Substitutions in a minibinder against Ureaplasma ribosomal protein bS20

The starting design was a 71-residue minibinder that laid two helices against a largely helical face of small ribosomal subunit protein bS20 from Ureaplasma. Nothing was measured at the bench: all structures and effects on binding were computed.

Target sequence: MANIVSNEKTYRHTQKVRKENHAKMSKLRTIVKKTRSSNEQAQLNEAYKVIDTTASKGVIHKNKANRLKSRTAKAFKTNLEVTA

Starting design: GGDDDDEEEDDLDEIEGTIKLITQALKLIAKTVASGSGSAAAIASVRRHIRIIIRLTRELIRLILRFLAKQ

Modelled complex:
């Protein structure tokens, strides 16, 4: 027979992890969007760090992280060209 | 949604970002025209931004066609 306390603890843990991953993805998307419109190399470096950290925590796969870094860097370079 | 929603949102964010860059370049052209300068530098700036817009439009088409192919 399932332990009702154990099932409730598992449910709360699952909900906590889901909320944490959602927050990490929201932060990731925000940083990427900010970087696409930035002229500061420091902002691109921060985006690389956040992308890599998000991947190391298992929220996104390494292949997605690498693709996102490449796309973000390309958009950053183009923004520099537009605003130069 | 599930995990698949992230890739769709990423693709849409990239399309949106490309549109924003085109808009920014158009705004800079508009500012140069509004300044009233006919200098060689102003004309060169407008020509440079037009070349960038053409390149970004080609990229935007590629992004949209890739997105539609996944549907």
């Amino acid at each position: 027979m399932a332990n009702i306390v154990s099932n409730e603890k598992t449910y709360r843990h699952t909900q906590k992890v889901r909320k944490e991953n959602h927050a990490k993805m929201s932060k990731l998307r925000t940083i990427v969007k900010k970087t696409r419109s930035s002229n500061e190399q420091a902002q691109l470096n921060e985006a690389y760090k956040v992308i890599d950290t998000t991947a190391s925590k298992g929220v996104i796969h390494k292949n997605k992280a690498n693709r996102l870094k490449s796309r973000t860097a390309k958009a950053f370079k183009t923004n520099l060209e537009v605003t130069a | 949604g599930g995990d698949d929603d992230d890739e769709e949102e990423d693709d849409l964010d990239e399309i949106e970002g490309t549109i924003k860059l085109i808009t920014q370049a158009l705004k800079l052209i508009a500012k140069t025209v509004a300044s009233g300068s006919g200098s060689a530098a102003a004309i060169a700036s407008v020509r440079r931004h037009i070349r960038i817009i053409i390149r970004l439009t080609r990229e935007l088409i590629r992004l949209i066609l890739r997105f539609l192919a996944k549907q």

The acidic start of binder helix 1 met a basic patch, where D10, D11, D13, E9 and E14 formed salt bridges among target R29, K33, K64 and R71. Farther along, binder L21, Q24 and L28, with I52 and L56 from helix 2, gathered around target T78, N79, E81 and V82. Each variant was made from the best design so far, called the template, and compared with it.

Variant 1. On this prediction, D3->Y/L28->I made binding stronger. Binder position 3, in a loop, had no lasting target contact as either residue, while position 28 in helix 1 rested against target V82 before and after. The contacts did not explain the gain, and neither substitution could be credited alone. Both were carried into the new template.

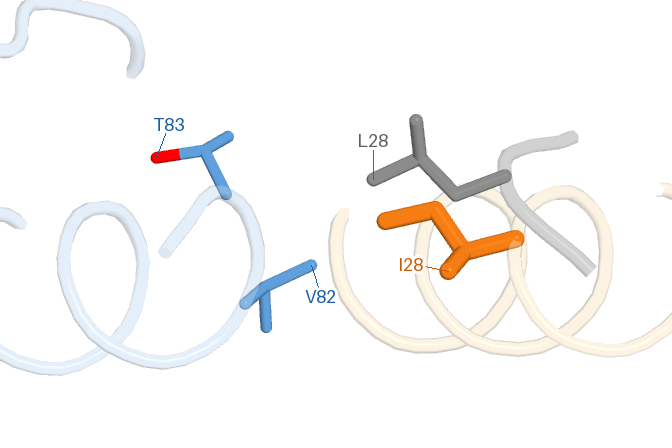
Binder L28->I near target V82 and T83, with the old side chain in gray, the new one in orange and target residues in blue. Each close-up shows one of several predicted models, with close polar atoms joined by dashes; the text counts only contacts that most of the models share.

Variant 2. D6->Y/R55->W made the binder bind worse in the model. In helix 1, D6 had only grazed target M25 and K64, whereas tyrosine lay against target M25 and R29. In helix 2, tryptophan leaned on target K74 but gave up the salt bridge from R55 to target E81. Losing that charge pair may have outweighed the added packing, although the tyrosine could also have been costly. The template was kept.

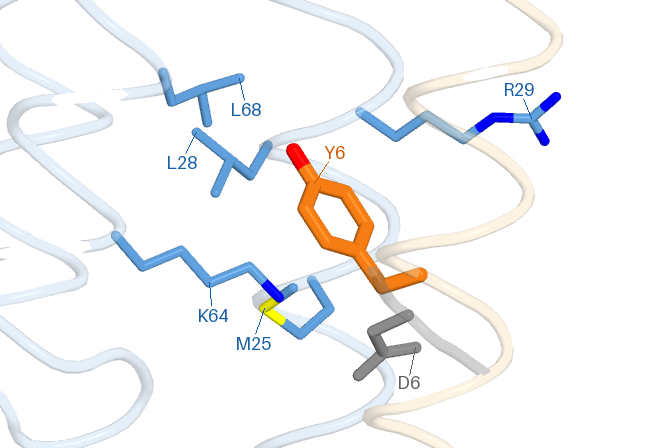
Binder D6->Y with target M25, L28, R29, K64 and L68.

Variant 3. With D13->G/L21->I, predicted affinity diminished versus the template. Glycine removed the salt bridge from binder position 13 to target R29, which paired with binder D10 instead. Isoleucine only skimmed target T78 and N79, where leucine had sat snugly. Looser packing and the poor helix propensity of glycine were both plausible causes, and neither helix 1 substitution was retained.

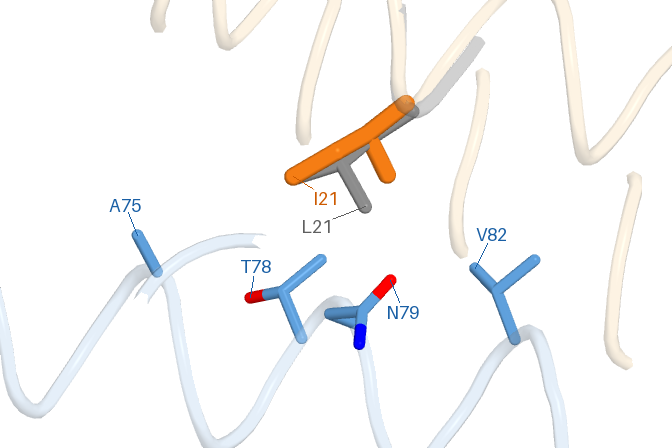
Binder L21->I with target A75, T78, N79 and V82.

Variant 4. According to the prediction, the D6->Y/G17->E variant bound worse than the template. Tyrosine spread across target M25, L28, R29 and L68, while the new glutamate in helix 1 just reached target R36. Elsewhere, binder D10 switched from target K64 to R36, and binder L21 shifted from target T78 to V82. Both variants containing Y6 had now fared worse, hinting that its bulk was unwelcome, but neither isolated it. The template stood.

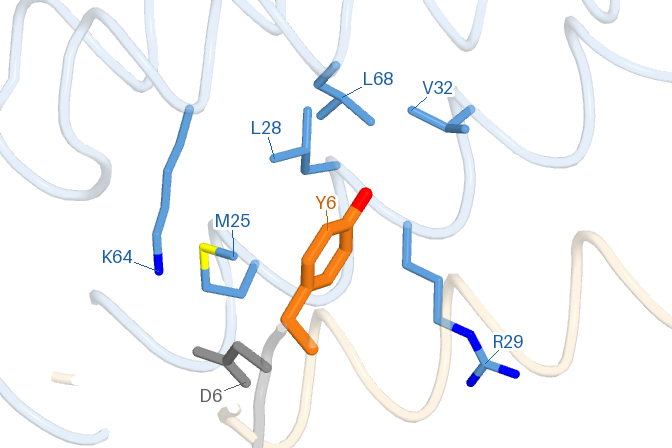
Binder D6->Y among target M25, L28, R29, V32, K64 and L68.

Variant 5. Computed affinity following D13->Q turned out about unchanged. Glutamine replaced the salt bridge to target R29 with a hydrogen bond to that residue's backbone, and binder D10 took up the charge pairing. These replacements probably made the charge at position 13 dispensable in this template. The substitution was not adopted.

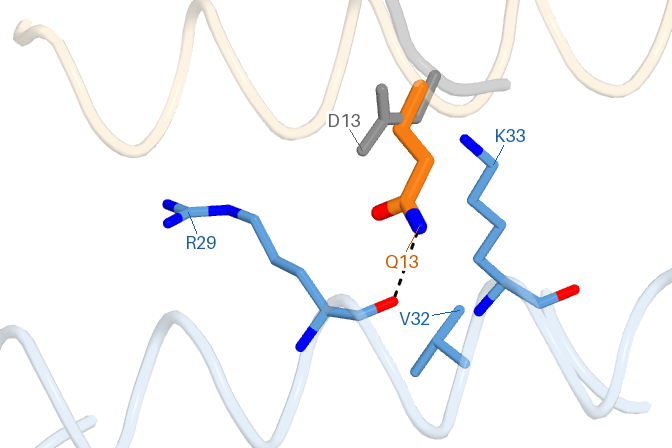
Binder D13->Q beside target R29, V32 and K33.

Variant 6. On this prediction, E59->Q made binding no different to speak of. The helix 2 glutamate had formed a salt bridge with target K74, which the similarly sized but neutral glutamine only brushed. That bridge seemed to contribute little, as is common for charge pairs that compete with water. The template kept E59.

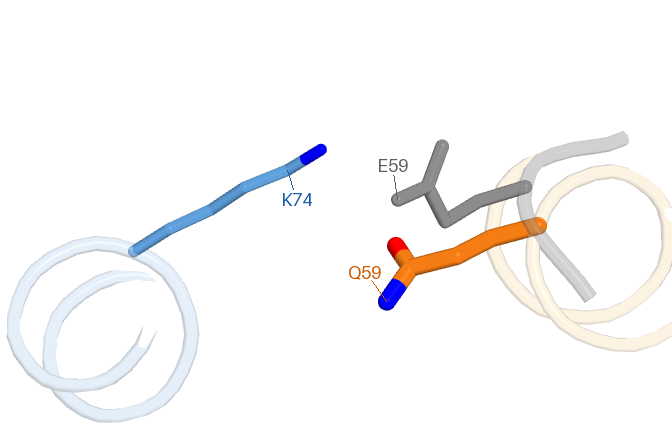
Binder E59->Q opposite target K74.

Variant 7. D10->L made the binder bind far better in the model. The helix 1 aspartate had paired with target K64, whereas leucine settled against target M25. The salt bridge from binder D11 to target R71 also disappeared. Covering a nonpolar methionine, with no carboxylate to strip of water, was apparently worth much more than the lost charge pairs. Made alone, this substitution could take the credit, and the variant became the template.

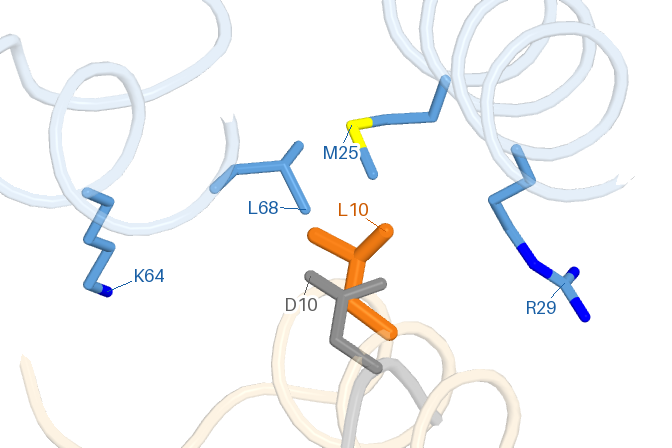
Binder D10->L with target M25, R29, K64 and L68.

Variant 8. With K27->R/H49->R, predicted affinity stayed close to that of the template. Binder position 27 made no persistent target contact either way. In helix 2, H49 had both rested on target V82 and hydrogen-bonded to its backbone. Arginine lost the packing but bonded to the backbones of target V82 and A84, while binder R48 released the backbone of target E81. The exchange appeared even, and the template was unchanged.

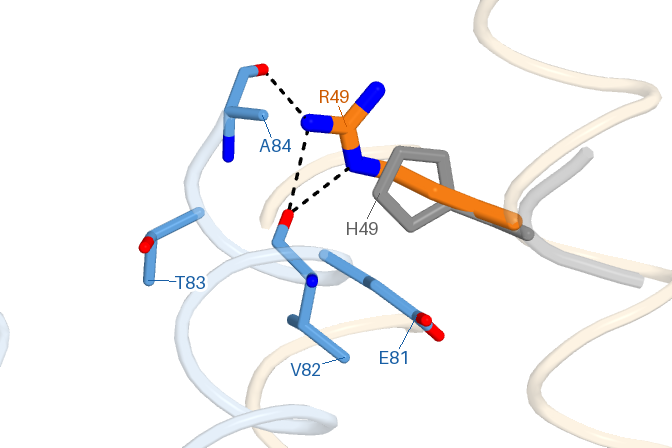
Binder H49->R beside target E81, V82, T83 and A84.

Variant 9. According to the prediction, the E7->D/A40->R variant bound much like the template. The shorter acid in helix 1 preserved the salt bridge to target K64, and position 40 in helix 2 stayed out of the interface. Binder E14 lost its packing against target R71, and binder E59 its bridge to target K74, again suggesting that this bridge was optional. Neither substitution was kept.

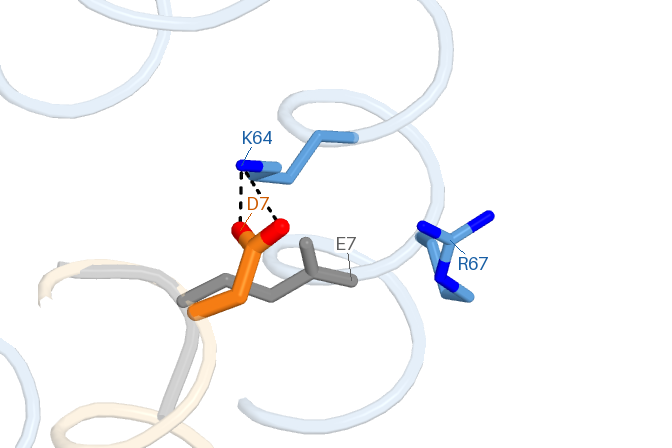
Binder E7->D near target K64 and R67.

Variant 10. Modelled affinity following D6->A/I28->W turned out essentially unchanged. Alanine lay against target M25 as aspartate had, while tryptophan, despite its size, made less contact with target V82 than isoleucine. Binder Y3 reached target G58, binder L10 reached target L28, and binder E7 left target K64 for the backbone of target H61. Gains and losses may have cancelled, and the template stood.

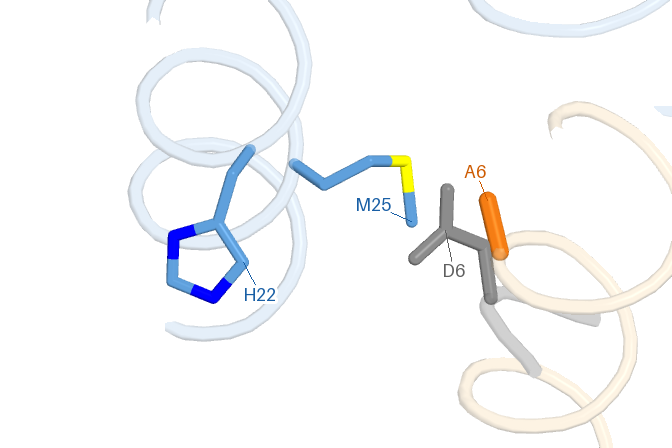
Binder D6->A next to target H22 and M25.

Variant 11. On this prediction, E14->Y/I52->K made binding far weaker. Tyrosine in helix 1 still lay along target R71 but could not form the glutamate's salt bridge. Lysine in helix 2 kept contact with target E81 but not V82, and binder I28 also came away from that valine. Either the lost charge pair or a charge placed in the nonpolar cluster could have been responsible. A restored bridge from binder D11 to target R71 did not rescue the variant, which was dropped.

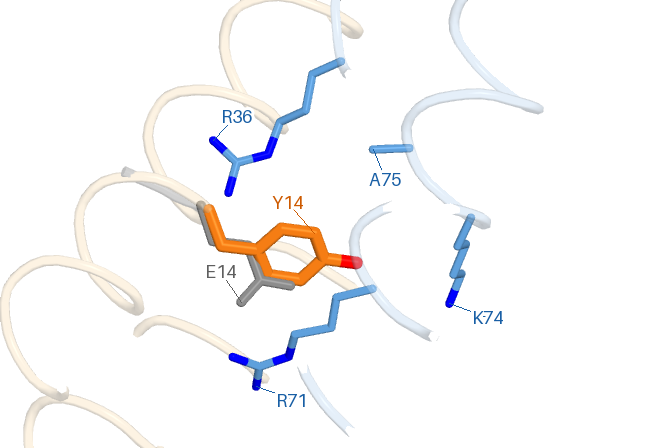
Binder E14->Y with target R36, R71, K74 and A75.

Variant 12. L21->F/A25->G left the binder's predicted binding about the same. Phenylalanine kept the leucine's contacts with target T78 and N79 and extended to target R36 and A75. One turn along helix 1, glycine loosened the alanine's contact with target V82, and binder I52 lost its packing there too. The larger ring may have offset the thinner cover on the valine. The pair was not carried forward.

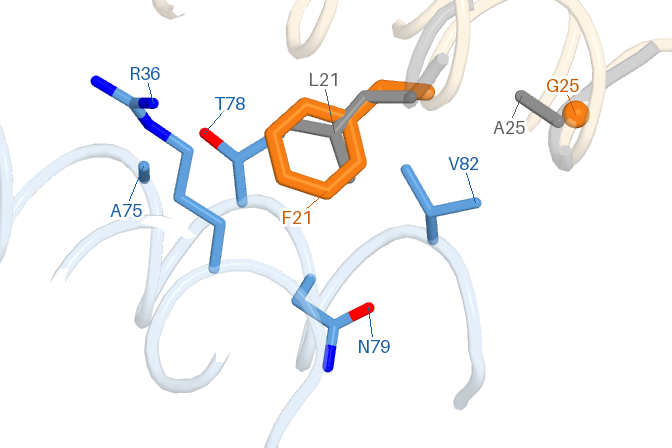
Binder L21->F/A25->G with target R36, A75, T78, N79 and V82.

Variant 13. With E7->D/Q24->K, computed affinity was roughly retained from the template. Aspartate again held the bridge to target K64. Lysine in helix 1 stayed against target V82, as glutamine had, and added a hydrogen bond to target N79, while binder E14 lost its packing against target R71. The added polar contact brought no evident net benefit, and the template remained.

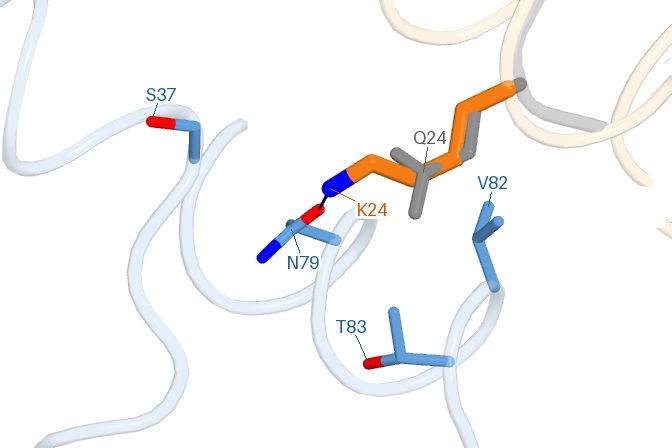
Binder Q24->K with target S37, N79, V82 and T83.

Variant 14. According to the prediction, the R48->F variant bound about as well as the template. The helix 2 arginine had hydrogen-bonded to the backbones of target E81 and A84. Phenylalanine instead rested against target E81, and binder A25 slipped off target V82. The hydrogen bonds therefore seemed either minor or replaceable by packing. R48 was kept.

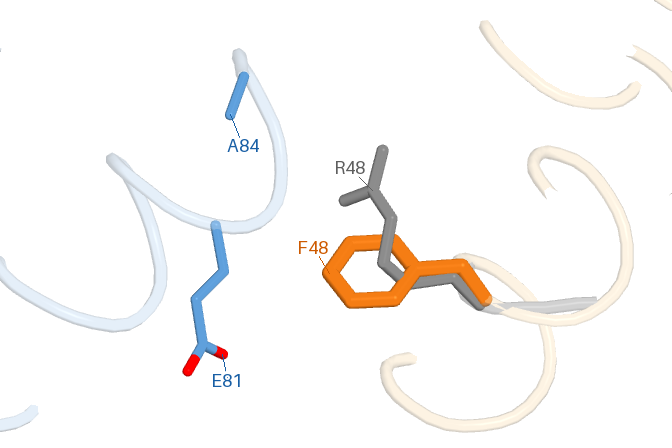
Binder R48->F beside target E81 and A84.

Variant 15. D13->S made the binder bind worse in the model. In this template, D13 formed salt bridges with target R29 and K33, lay against that lysine, and hydrogen-bonded through its own backbone to target R36. Serine made only glancing contact with target K33 and R36. Glutamine had been tolerated earlier, perhaps because it reached farther, or because binder D10 was then available to pair with target R29, as L10 could not. D13 stayed.

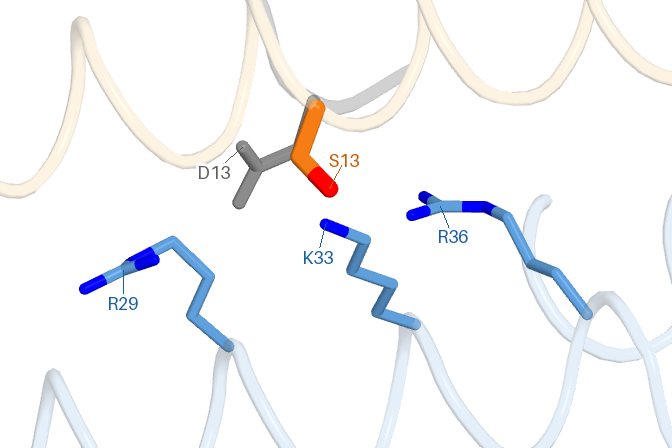
Binder D13->S facing target R29, K33 and R36.

Variant 16. Predicted affinity following I28->L turned out about unchanged. This restored the starting residue, which sat against target V82 just as isoleucine did, so either aliphatic shape seemed adequate. The result cast doubt on I28 as the source of the gain in variant 1, but it did not establish a role for Y3, since the template had changed in between. I28 was retained.

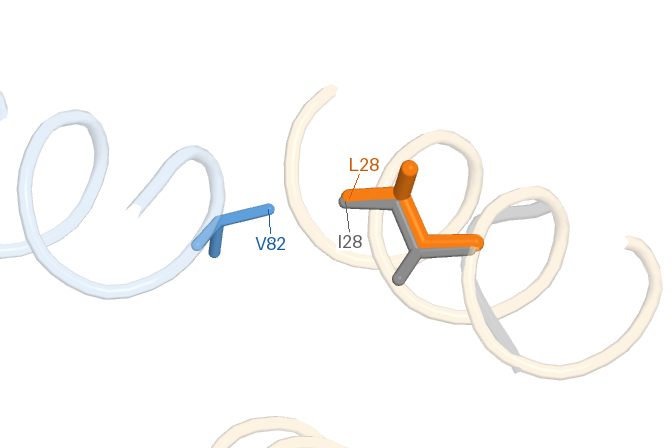
Binder I28->L next to target V82.

Variant 17. On this prediction, L10->K/I52->V made binding far weaker. Lysine still lay against target M25, but brought a positive charge close to the target's basic patch. The shorter valine scarcely reached target E81 and V82, and binder D13 lost its bridge to target K33. Charge repulsion and poorer packing were both reasonable explanations, though the variant could not separate them. It was discarded.

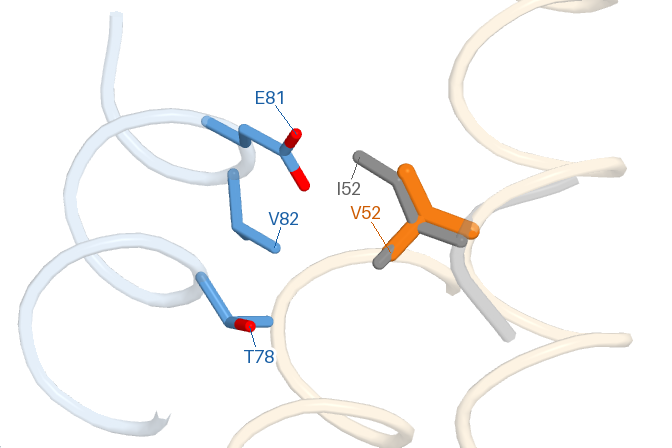
Binder I52->V with target T78, E81 and V82.

The best design overall was variant 7, carrying D3->Y/D10->L/L28->I. It was predicted to bind far better than the starting design, and its interface was modelled with confidence.

Final design: GGYDDDEEELDLDEIEGTIKLITQALKIIAKTVASGSGSAAAIASVRRHIRIIIRLTRELIRLILRFLAKQ

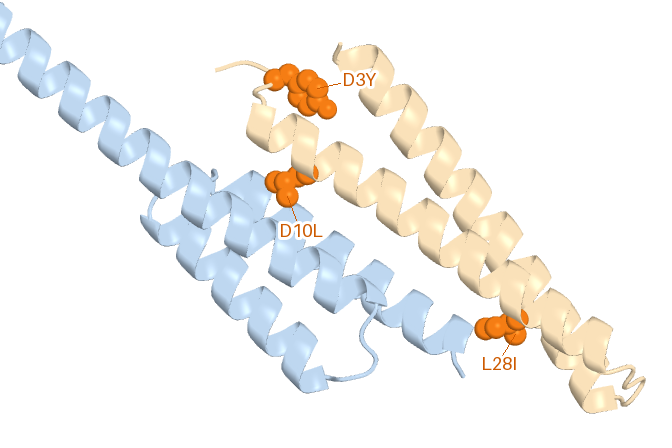
The whole final complex, with the target in pale blue, the binder in pale orange and the side chains that differ from the start as orange spheres.

The predictions favored a binder that covered two nonpolar sites, target M25 and V82, and offered acids to the basic residues between them. The clearest preference was for leucine over aspartate at binder position 10, against target M25, even at the expense of salt bridges. Around target T78 and V82, the favored design used nonpolar side chains at binder positions 21, 25, 28, 52 and 56, with leucine and isoleucine interchangeable at 28. Binder I52 looked worth preserving, although both replacements came with a second substitution. In the middle, the predictions favored aspartate over serine at binder position 13, facing target R29 and K33, and, less certainly, glutamate at 14, facing target R71.

Binder positions 7, 24, 48, 49 and 59 accepted the substitutions tried with little predicted effect. The predictions argued against very small residues at 13 and, on the evidence of paired substitutions only, against lysine at 10, a charged or shorter residue at 52, tyrosine at 6 or 14, and tryptophan at 55. Added contact alone was no guarantee of better predicted binding, which seemed to depend on matching each side chain to the chemistry opposite it.